# Editing a nanobody against an AlpA-family regulator

The target is an AlpA-family transcriptional regulator from Burkholderiales, or possibly one domain of it.

Target sequence: MATHTDTAARVDTAGIAAMLGCTRAHVTDRLTKRPDFPKPFINVSQKMRYWRLGDVQAFLQGKRGTR

Starting nanobody: QVQLQESGGGLVQAGGSLRLSCAASGNVVLIIPDGWYRQAPGKERELVASINLIGSTNYADSVKGRFTISRDNAKNTVYLQMNSLKPEDTAVYYCAAKGFSPNSSGILVPLSNTYWGQGTQVTVSS

In silico complex, binder last:
């Protein structure tokens, strides 16, 4: 299998929304508030929050459990 | 390099079923398959079904109730289950995907290109 994009890349809420194909409001109001959603590794403000891409991918693949 | 590998097309009699698969991979670029389009001879390419990473779906009216799109996020693969096939479903079916890459600051941003598979022929005979 070919390697995918560097999992150390960071993603903000706009990037998560674009990646998921949903609204940014859905990300900020629903998804990031789930207890099983990964915590941002940089969290200065709502406009300056970053997640590691690999953590978001693991959540989407079900590795952290979902309901 | 970006790869979209489509499979599952073929010749089938009316009333039959087929299942299409599209697995996406790429170096450097994150590729997320999110839909199926089809193009019949002399017609424009049209959306058949789309699905996002959280499972929300859309379908063309002509396929609702007969076709089901699904995805396996661990395999980065989308599927199209096509039941109760009709001759009017005859077309080349294309997988579509979005691309993403880190910018110079390491932040993942969407690319402007849509990525397309080579297409798989579905032929439904009477």
């Amino acid at each position: 299998m070919a390697t995918h994009t560097d999992t150390a890349a960071r993603v903000d809420t706009a990037g998560i929304a674009a990646m998921l194909g949903c609204t940014r409001a859905h990300v900020t109001d629903r998804l990031t508030k789930r207890p099983d959603f990964p915590k941002p590794f940089i969290n200065v403000s709502q406009k300056m929050r970053y997640w590691r891409l690999g953590d978001v991918q693991a959540f989407l693949q079900g590795k952290r459990g979902t309901r | 390099q970006v790869q979209l590998q489509e499979s599952g097309g073929g010749l089938v009699q009316a009333g039959g079923s087929l299942r299409l698969s599209c697995a996406a991979s790429g170096n450097v670029v994150l590729i997320i398959p999110d839909g199926w389009y089809r193009q019949a001879p002399g017609k424009e390419r049209e959306l058949v079904a789309s699905i996002n990473l959280i499972g929300s779906t859309n379908y063309a009216d002509s396929v609702k109730g007969r076709f089901t799109i699904s995805r396996d996020n661990a395999k980065n693969t989308v599927y199209l289950q096509m039941n109760s096939l009709k001759p009017e479903d005859t077309a080349v079916y294309y997988c579509a995907a979005k691309g993403f890459s880190p910018n110079s600051s390491g932040i993942l941003v969407p690319l402007s290109n849509t990525y397309w598979g080579q297409g798989t022929q579905v032929t439904v005979s009477s």

The starting site spans a loop around target Arg10, a helix carrying Ala18, Met19 and Leu20, and nearby residues including Tyr50, Leu53 and Leu60. All three binding loops of the nanobody (CDR1, CDR2 and CDR3) touch it. Numbering is sequential along each chain, with no antibody scheme, and all edits are in the binder. Every structure and binding effect described here is computed, and none is measured.

## Trial 1: Gly26Ser/Leu30Glu/Ile54Phe/Ile107Leu

Gly26 has no stable contact, Leu30 rests on target Met19, Ile54 on target Leu20 and His26, and Ile107 on target Arg10 and Tyr50. With these edits, predicted affinity decreases sharply, and no reliable complex emerges. Placing a charge beside the nonpolar methionine may be costly, although any of the edits could contribute.

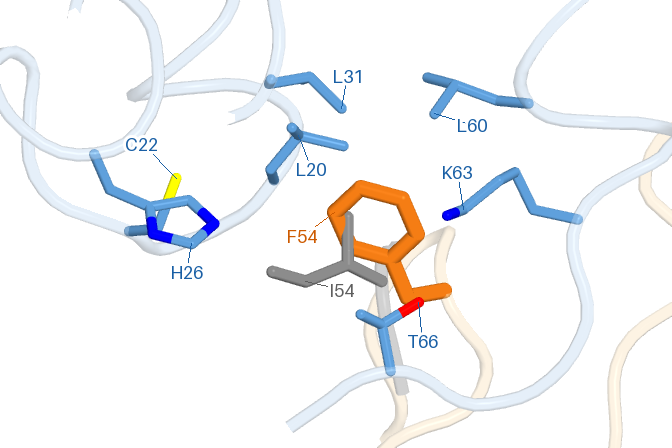
Ile54Phe near target Leu20, His26 and Leu60, with the old side chain gray, the new one orange and target residues blue. The close-ups each come from a single predicted structure, whose polar contacts are dashed; the discussion ignores those that don't recur across predictions.

## Trial 2: Val28Ser/Pro102Arg/Gly106Gln/Leu108Phe

Val28 grazes target Thr5, and Pro102 lies against target Thr5 and Ala9. Gly106 and Leu108 form backbone hydrogen bonds with target Arg10, and Leu108 also fits against target Val11, Met19 and Leu53. The variant is far inferior by the score. Its placement is uncertain, but a phenyl ring may be too bulky for the leucine's niche.

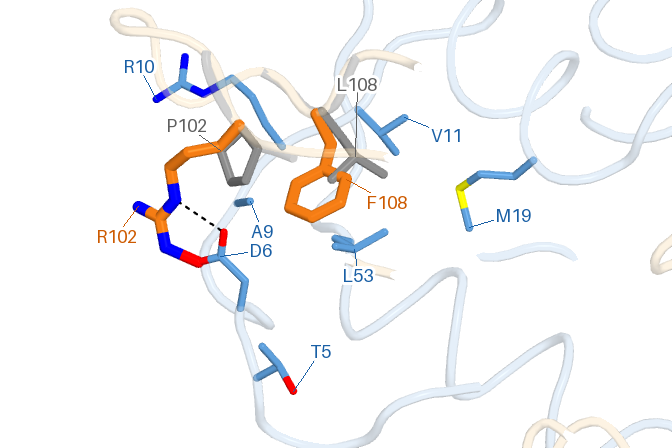
Leu108Phe and Pro102Arg with target Ala9, Arg10, Val11, Met19 and Leu53.

## Trial 3: Gly26Ser/Ile32Val

Gly26 has no steady partner, while Ile32 leans on target Met19. Predicted affinity is essentially unchanged, and the starting design is retained. Ser26 also stays clear of the target, and the shorter Val32 only brushes the methionine, suggesting that this contact can loosen at little cost.

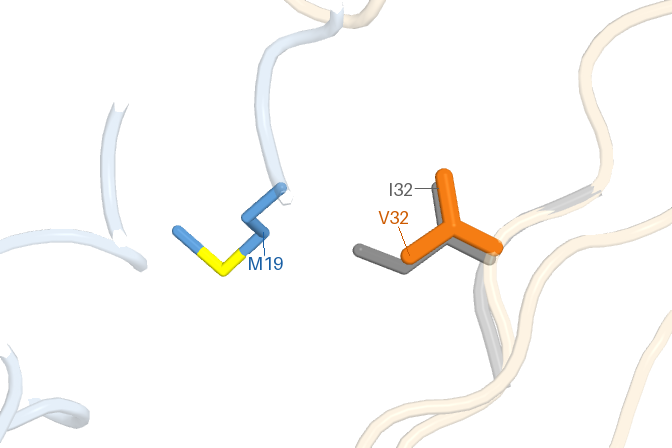
Ile32Val beside target Met19.

## Trial 4: Val28Ile/Ser105Asp

Val28 makes glancing contact with target Thr5, and the backbone of Ser105 hydrogen-bonds to target Arg10. By the model, the variant is about as likely to bind as the start, and it is not adopted. Both contacts persist. Asp105 forms no salt bridge with the arginine, and a backbone bond can survive a change of side chain.

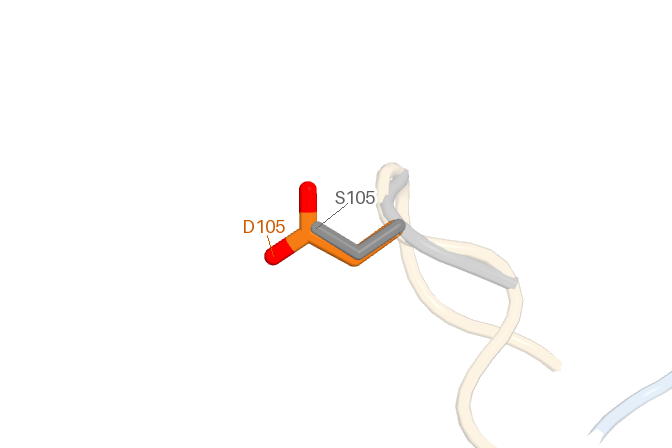
Ser105Asp, with no target residue close enough to be drawn.

## Trial 5: Asn52Asp/Leu53Glu

In CDR2, Asn52 touches target Gly21 and hydrogen-bonds to its backbone. Leu53 lies on target Leu20 and shares a backbone hydrogen bond with it. A large decrease in predicted affinity follows, with no dependable binding geometry. These target residues end a helix, where exposed carbonyl oxygens and nonpolar surface probably make poor neighbors for two carboxylates.

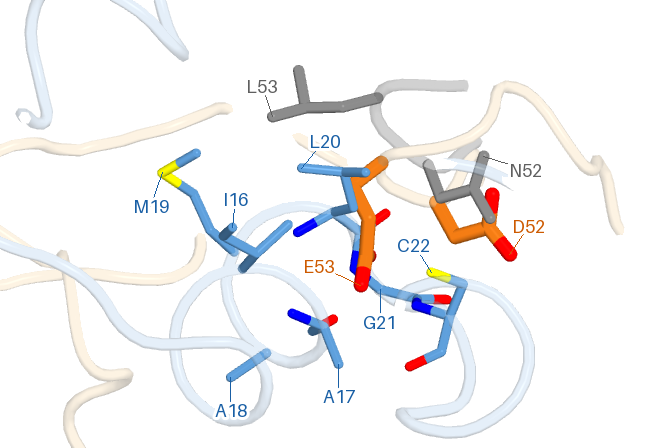
Leu53Glu and Asn52Asp laid onto the earlier design's pose, near target Met19, Leu20 and Gly21.

## Trial 6: Ile32Leu/Phe100Val

Ile32 contacts target Met19, and Phe100 covers target Ala18 and Met19. The model finds this variant much less likely to bind and cannot place it with confidence. Both new residues are hydrophobic, so shape may be the issue: valine offers far less surface than the aromatic ring.

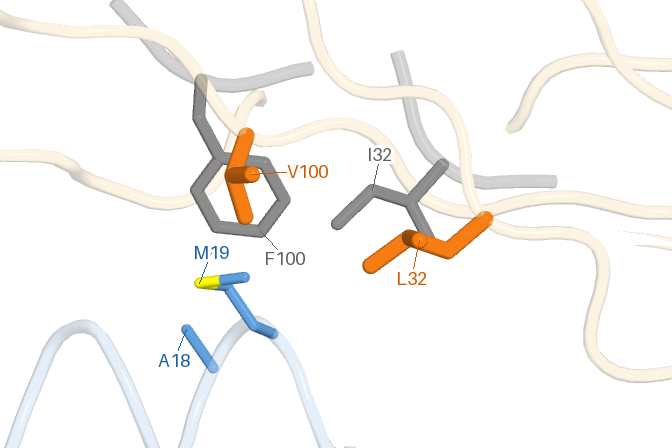
Phe100Val and Ile32Leu beside target Ala18 and Met19.

## Trial 7: Leu30Phe/Asn52Asp/Pro102Asn/Ser105Thr

Leu30 touches target Met19 and Pro102 touches target Thr5 and Ala9, while Asn52 and Ser105 hydrogen-bond to target Gly21 and Arg10, respectively. By the score, the result is greatly inferior. No trustworthy pose is available to explain it. Asn52Asp, shared with trial 5, is a suspect because aspartate lacks the amide that can donate a hydrogen bond.

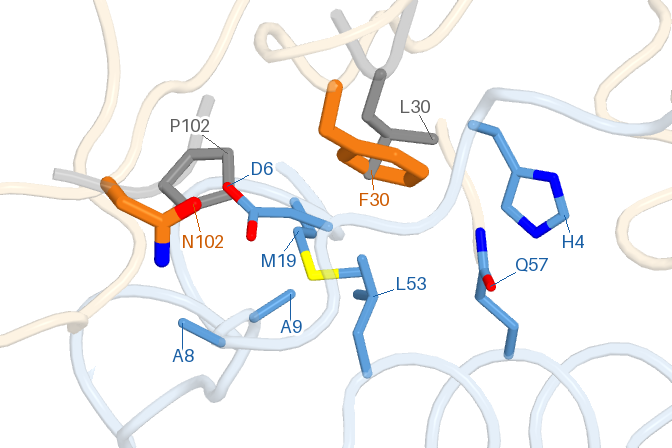
Leu30Phe and Pro102Asn near target Ala9, Met19 and Leu53.

## Trial 8: Val28Asn/Ile54Gln/Phe100Leu/Ile107Glu

Val28 is peripheral, whereas Ile54 meets target Leu20 and His26, Phe100 meets target Ala18 and Met19, and Ile107 meets target Arg10 and Tyr50. Predicted affinity decreases steeply, and the arrangement of the complex is unresolved. Making both isoleucines polar while shrinking the phenylalanine plausibly removes too much nonpolar surface. The start remains the best design so far.

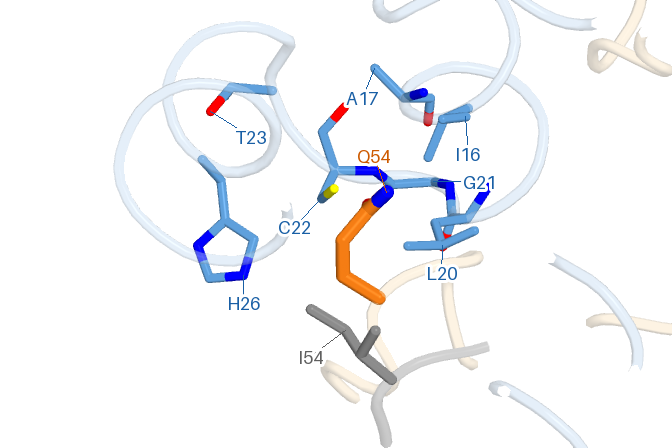
Ile54Gln laid onto the earlier design's pose, near target Leu20, Cys22 and His26.

## Trial 9: Val28Ile/Leu53Pro/Ser56Asn/Gly106Asn

Val28 skims target Thr5, and Ser56 has no lasting contact. Leu53 rests on target Leu20 and bonds to its backbone, while Gly106 pairs with the backbone of target Arg10. Predicted affinity increases, and all four edits are carried forward.

Pro53, which has no backbone NH to donate, gives up the hydrogen bond but contacts both target Leu20 and Leu60. Binder Asn52 moves its hydrogen bond from target Gly21 to the Leu20 backbone, and framework Asn73 settles against target Leu60. Asn106 keeps the backbone pairing and touches target Ala9, although binder Ser105 loses its bond to target Arg10. Ile28 and Asn56 add no contacts. A closer fit of CDR2 against the target leucines is a likely reason, but no edit is isolated.

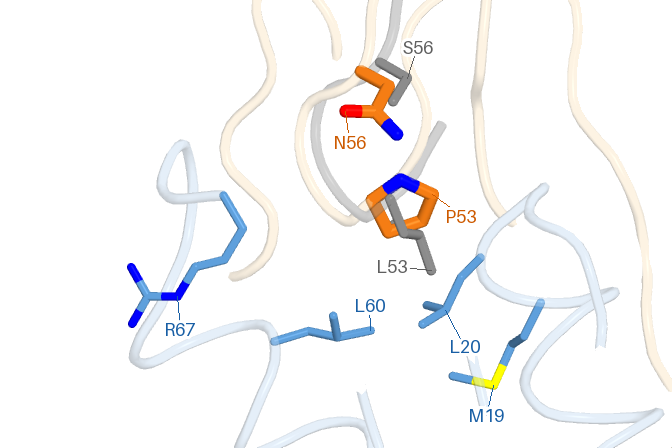
Leu53Pro and Ser56Asn with target Met19, Leu20 and Leu60.

## Trial 10: Ile54Leu/Pro102Leu

In the best design so far, Ile54 touches target Leu20 and Pro102 touches target Ala9. The edited design is superior by the score, and both edits are kept. Leu102 has the same partner as the proline, whereas Leu54 now reaches target Leu60 and Lys63 as well as Leu20. Leucine branches farther from the backbone than isoleucine, which may suit this nonpolar patch, including the hydrocarbon stem of the lysine. A contribution from Leu102 cannot be excluded.

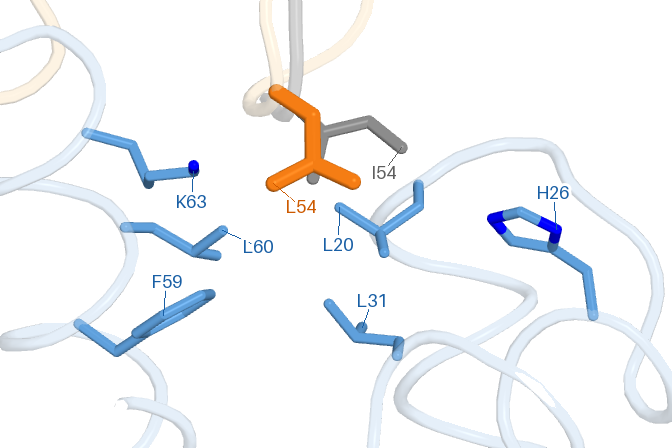
Ile54Leu among target Leu20, Leu60 and Lys63.

## Trial 11: Ile32Leu/Leu54Arg/Asn56Leu/Leu108Ile

Ile32 touches target Met19, Leu54 spans target Leu20, Leu60 and Lys63, and Asn56 has no steady partner. Leu108 sits against target Val11, Met19 and Leu53. Binding becomes far less likely, by the model. Leu32 keeps its contact and Leu56 makes none, but Arg54 trades target Leu60 and Lys63 for Cys22, and Ile108 loses target Met19. Poorer packing in both CDR2 and CDR3 probably accounts for the drop.

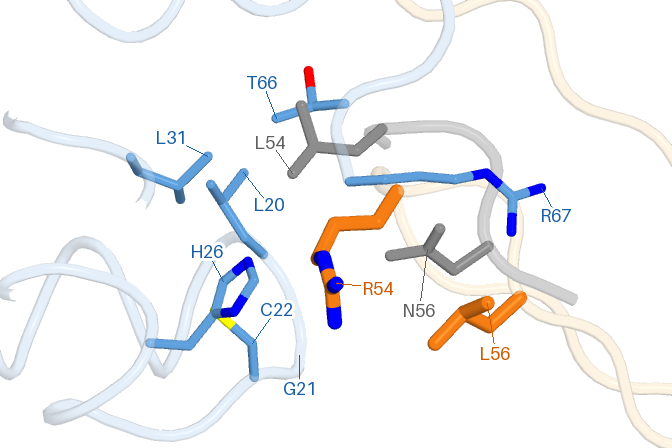
Leu54Arg and Asn56Leu near target Leu20, Cys22 and His26.

## Trial 12: Asn52Gly/Leu54Phe/Asn56Ile/Phe100Tyr

Asn52 bonds to the backbone of target Leu20, Leu54 lies on target Leu20, Leu60 and Lys63, and Phe100 lies on target Ala18 and Met19. Asn56 has no regular contact. The predicted decrease in affinity is large, and no convincing pose remains. Glycine cannot supply the side-chain hydrogen bond, and the larger aromatic residues may fit poorly.

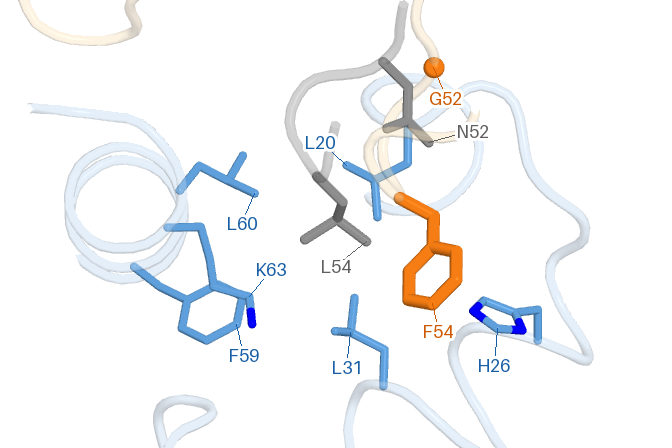
Leu54Phe and Asn52Gly laid onto the earlier design's pose, near target Leu20, Leu60 and Lys63.

## Trial 13: Ile32Lys/Lys98Glu/Phe100Met/Asn106Trp

Ile32 and Phe100 both contact target Met19, with Phe100 also on Ala18. Lys98 lightly touches target Ala18 and Gly21, and Asn106 pairs with the backbone of target Arg10. This combination proves far inferior by the score. Without a reliable complex the cause is uncertain, though adding a charge and removing a ring could both disturb packing around the methionine.

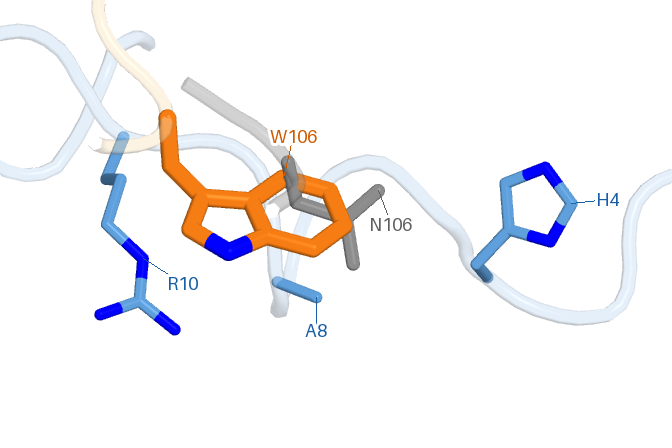
Asn106Trp laid onto the earlier design's pose, near target His4, Ala8 and Arg10.

## Trial 14: Pro53Leu/Ile107Glu

Pro53 sits on target Leu20 and Leu60, and Ile107 on target Arg10 and Tyr50. Predicted affinity decreases greatly. Leu53 restores the backbone bond to target Leu20 and touches Met19, but binder residues 53 and 54 both lose target Leu60, and binder Asn52 switches back to target Gly21. Glu107 keeps its neighbors and hydrogen-bonds to target Tyr50. The new bonds apparently cannot offset the lost packing and the possible cost of partly burying a charge.

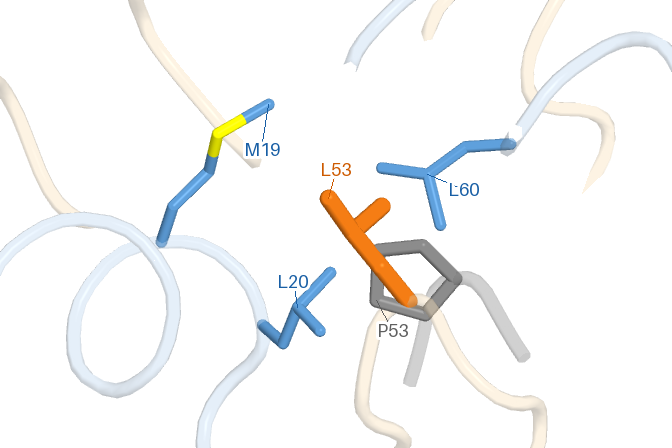
Pro53Leu with target Met19, Leu20 and Leu60.

## Trial 15: Leu54Ala/Gly55Trp/Ser105Met/Asn106Asp

Leu54 contacts target Leu20, Leu60 and Lys63, while Gly55 has no stable contact. Ser105 grazes target Arg10, and Asn106 bonds to its backbone. The variant is less likely to bind, by the model. Ala54 only brushes the target, while Trp55 spreads over target Lys63, Arg64 and Gly65. Met105 remains marginal, and Asp106 keeps the backbone bond and touches target Ala8. Added contact at the rim probably does not replace leucine's fit in the nonpolar patch.

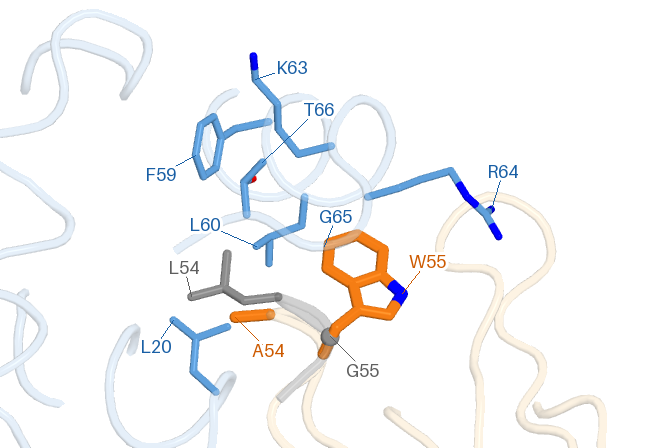
Leu54Ala and Gly55Trp near target Leu20, Leu60, Lys63 and Arg64.

## Trial 16: Gly55Ala/Ile107Thr

Gly55 has no steady partner, and Ile107 lies against target Arg10 and Tyr50. The score shows no clear difference, so the best design so far stands. Ala55 adds no contact. Thr107 loses the tyrosine but hydrogen-bonds to target Arg10, as does the backbone of binder Ser105, while binder Leu54 loses target Lys63. The polar gains may roughly balance the packing losses.

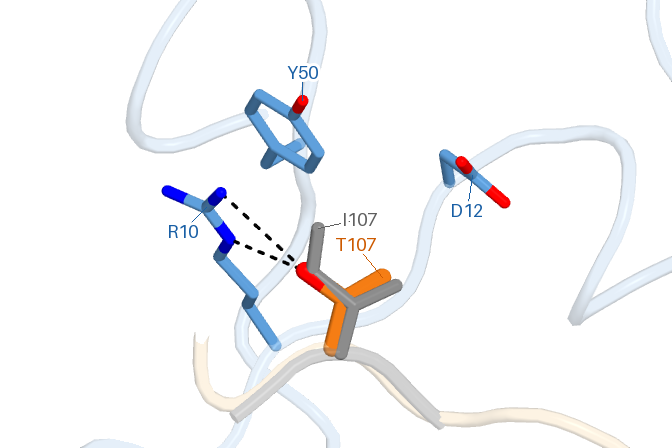
Ile107Thr with target Arg10, Asp12 and Tyr50.

## Trial 17: Pro53Leu/Asn56Ser

These edits restore the starting residues in place of Pro53, which touches target Leu20 and Leu60, and Asn56, which has no stable contact. Predicted affinity decreases. Leu53 again contacts target Met19 and Leu20 and regains its backbone bond, but binder Leu54 loses target Leu60 and Lys63. Since Ser56 also has no partner, the likelier explanation is that proline positions the loop for its neighbor to pack.

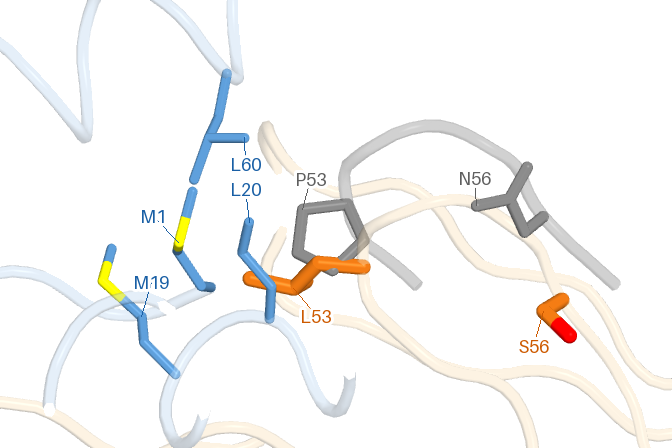
Pro53Leu and Asn56Ser near target Met19, Leu20 and Leu60.

## Trial 18: Asn52Lys/Leu102Met

Asn52 touches target Leu20 and bonds to its backbone, and Leu102 rests on target Ala9. By the score, the variant is inferior. Met102 preserves its contact, but the longer Lys52 bonds to target Gly21 instead. Binder Leu54 loses target Leu60, and binder Asn73 loses target Gln61, suggesting that CDR2 shifts away from that helix.

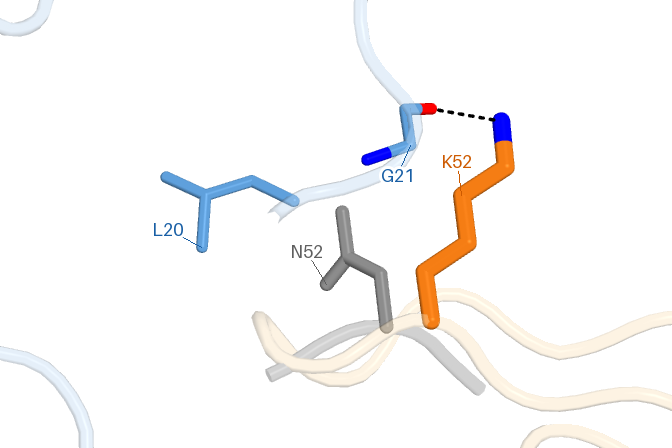
Asn52Lys beside target Leu20 and Gly21.

## Trial 19: Gly55Pro/Leu108Ile

Gly55 has no lasting contact, while Leu108 bonds to the backbone of target Arg10 and nestles against target Val11, Met19 and Leu53. The model rates this design less likely to bind. Ile108 loses only target Met19, as in trial 11. Pro55 scarcely reaches target Arg64, and binder Leu54 loses target Leu60 and Lys63. Isoleucine's different branching and proline's constraint on the loop could each contribute.

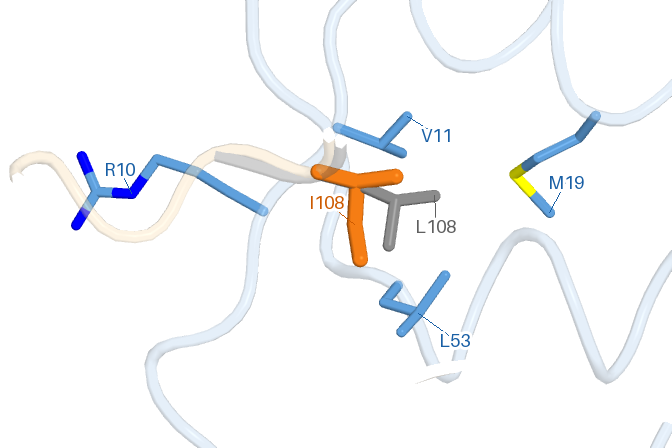
Leu108Ile with target Arg10, Val11, Met19 and Leu53.

## The final design

The best design overall comes from trial 10 and carries Val28Ile/Leu53Pro/Ile54Leu/Ser56Asn/Pro102Leu/Gly106Asn. It is far superior to the start by the score, and its interface is predicted with confidence.

Final sequence: QVQLQESGGGLVQAGGSLRLSCAASGNIVLIIPDGWYRQAPGKERELVASINPLGNTNYADSVKGRFTISRDNAKNTVYLQMNSLKPEDTAVYYCAAKGFSLNSSNILVPLSNTYWGQGTQVTVSS

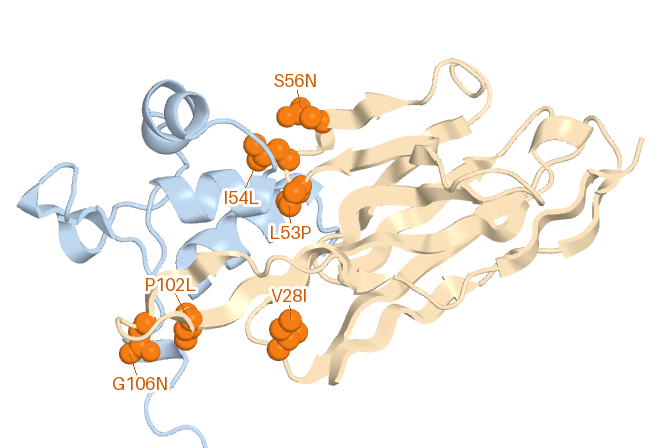
The final complex, with the target pale blue, the binder pale orange and side chains that differ from the start as orange spheres.

## What this target wants from a binder

The predictions favor well-fitted nonpolar side chains on two neighboring patches, although grouped edits make most single-position preferences inferences. Target Leu20 and Leu60 are best served by proline at binder position 53 and leucine at 54. Asparagine at binder position 52 supplies a short hydrogen-bond donor for the target Leu20 backbone, and framework Asn73 bonds to that of target Leu60.

Around target Met19, the predictions favor binder Leu30, Ile32 or Val32, the ring of Phe100, and leucine over isoleucine at 108. Binder Pro110 covers target Ala18, and Leu102 covers target Ala9. Binder residues 106 and 108 hold target Arg10 through backbone hydrogen bonds, while isoleucine or threonine suits 107. Binder positions 26, 28 and 105 appear to tolerate modest changes.

The predictions disfavor designs that put charges at binder positions 30, 32, 52 to 54 or 107, replace Phe100, or place alanine or phenylalanine at 54. Extra hydrogen bonds or rim contacts do not appear to compensate for pulling CDR2 away from target Leu60.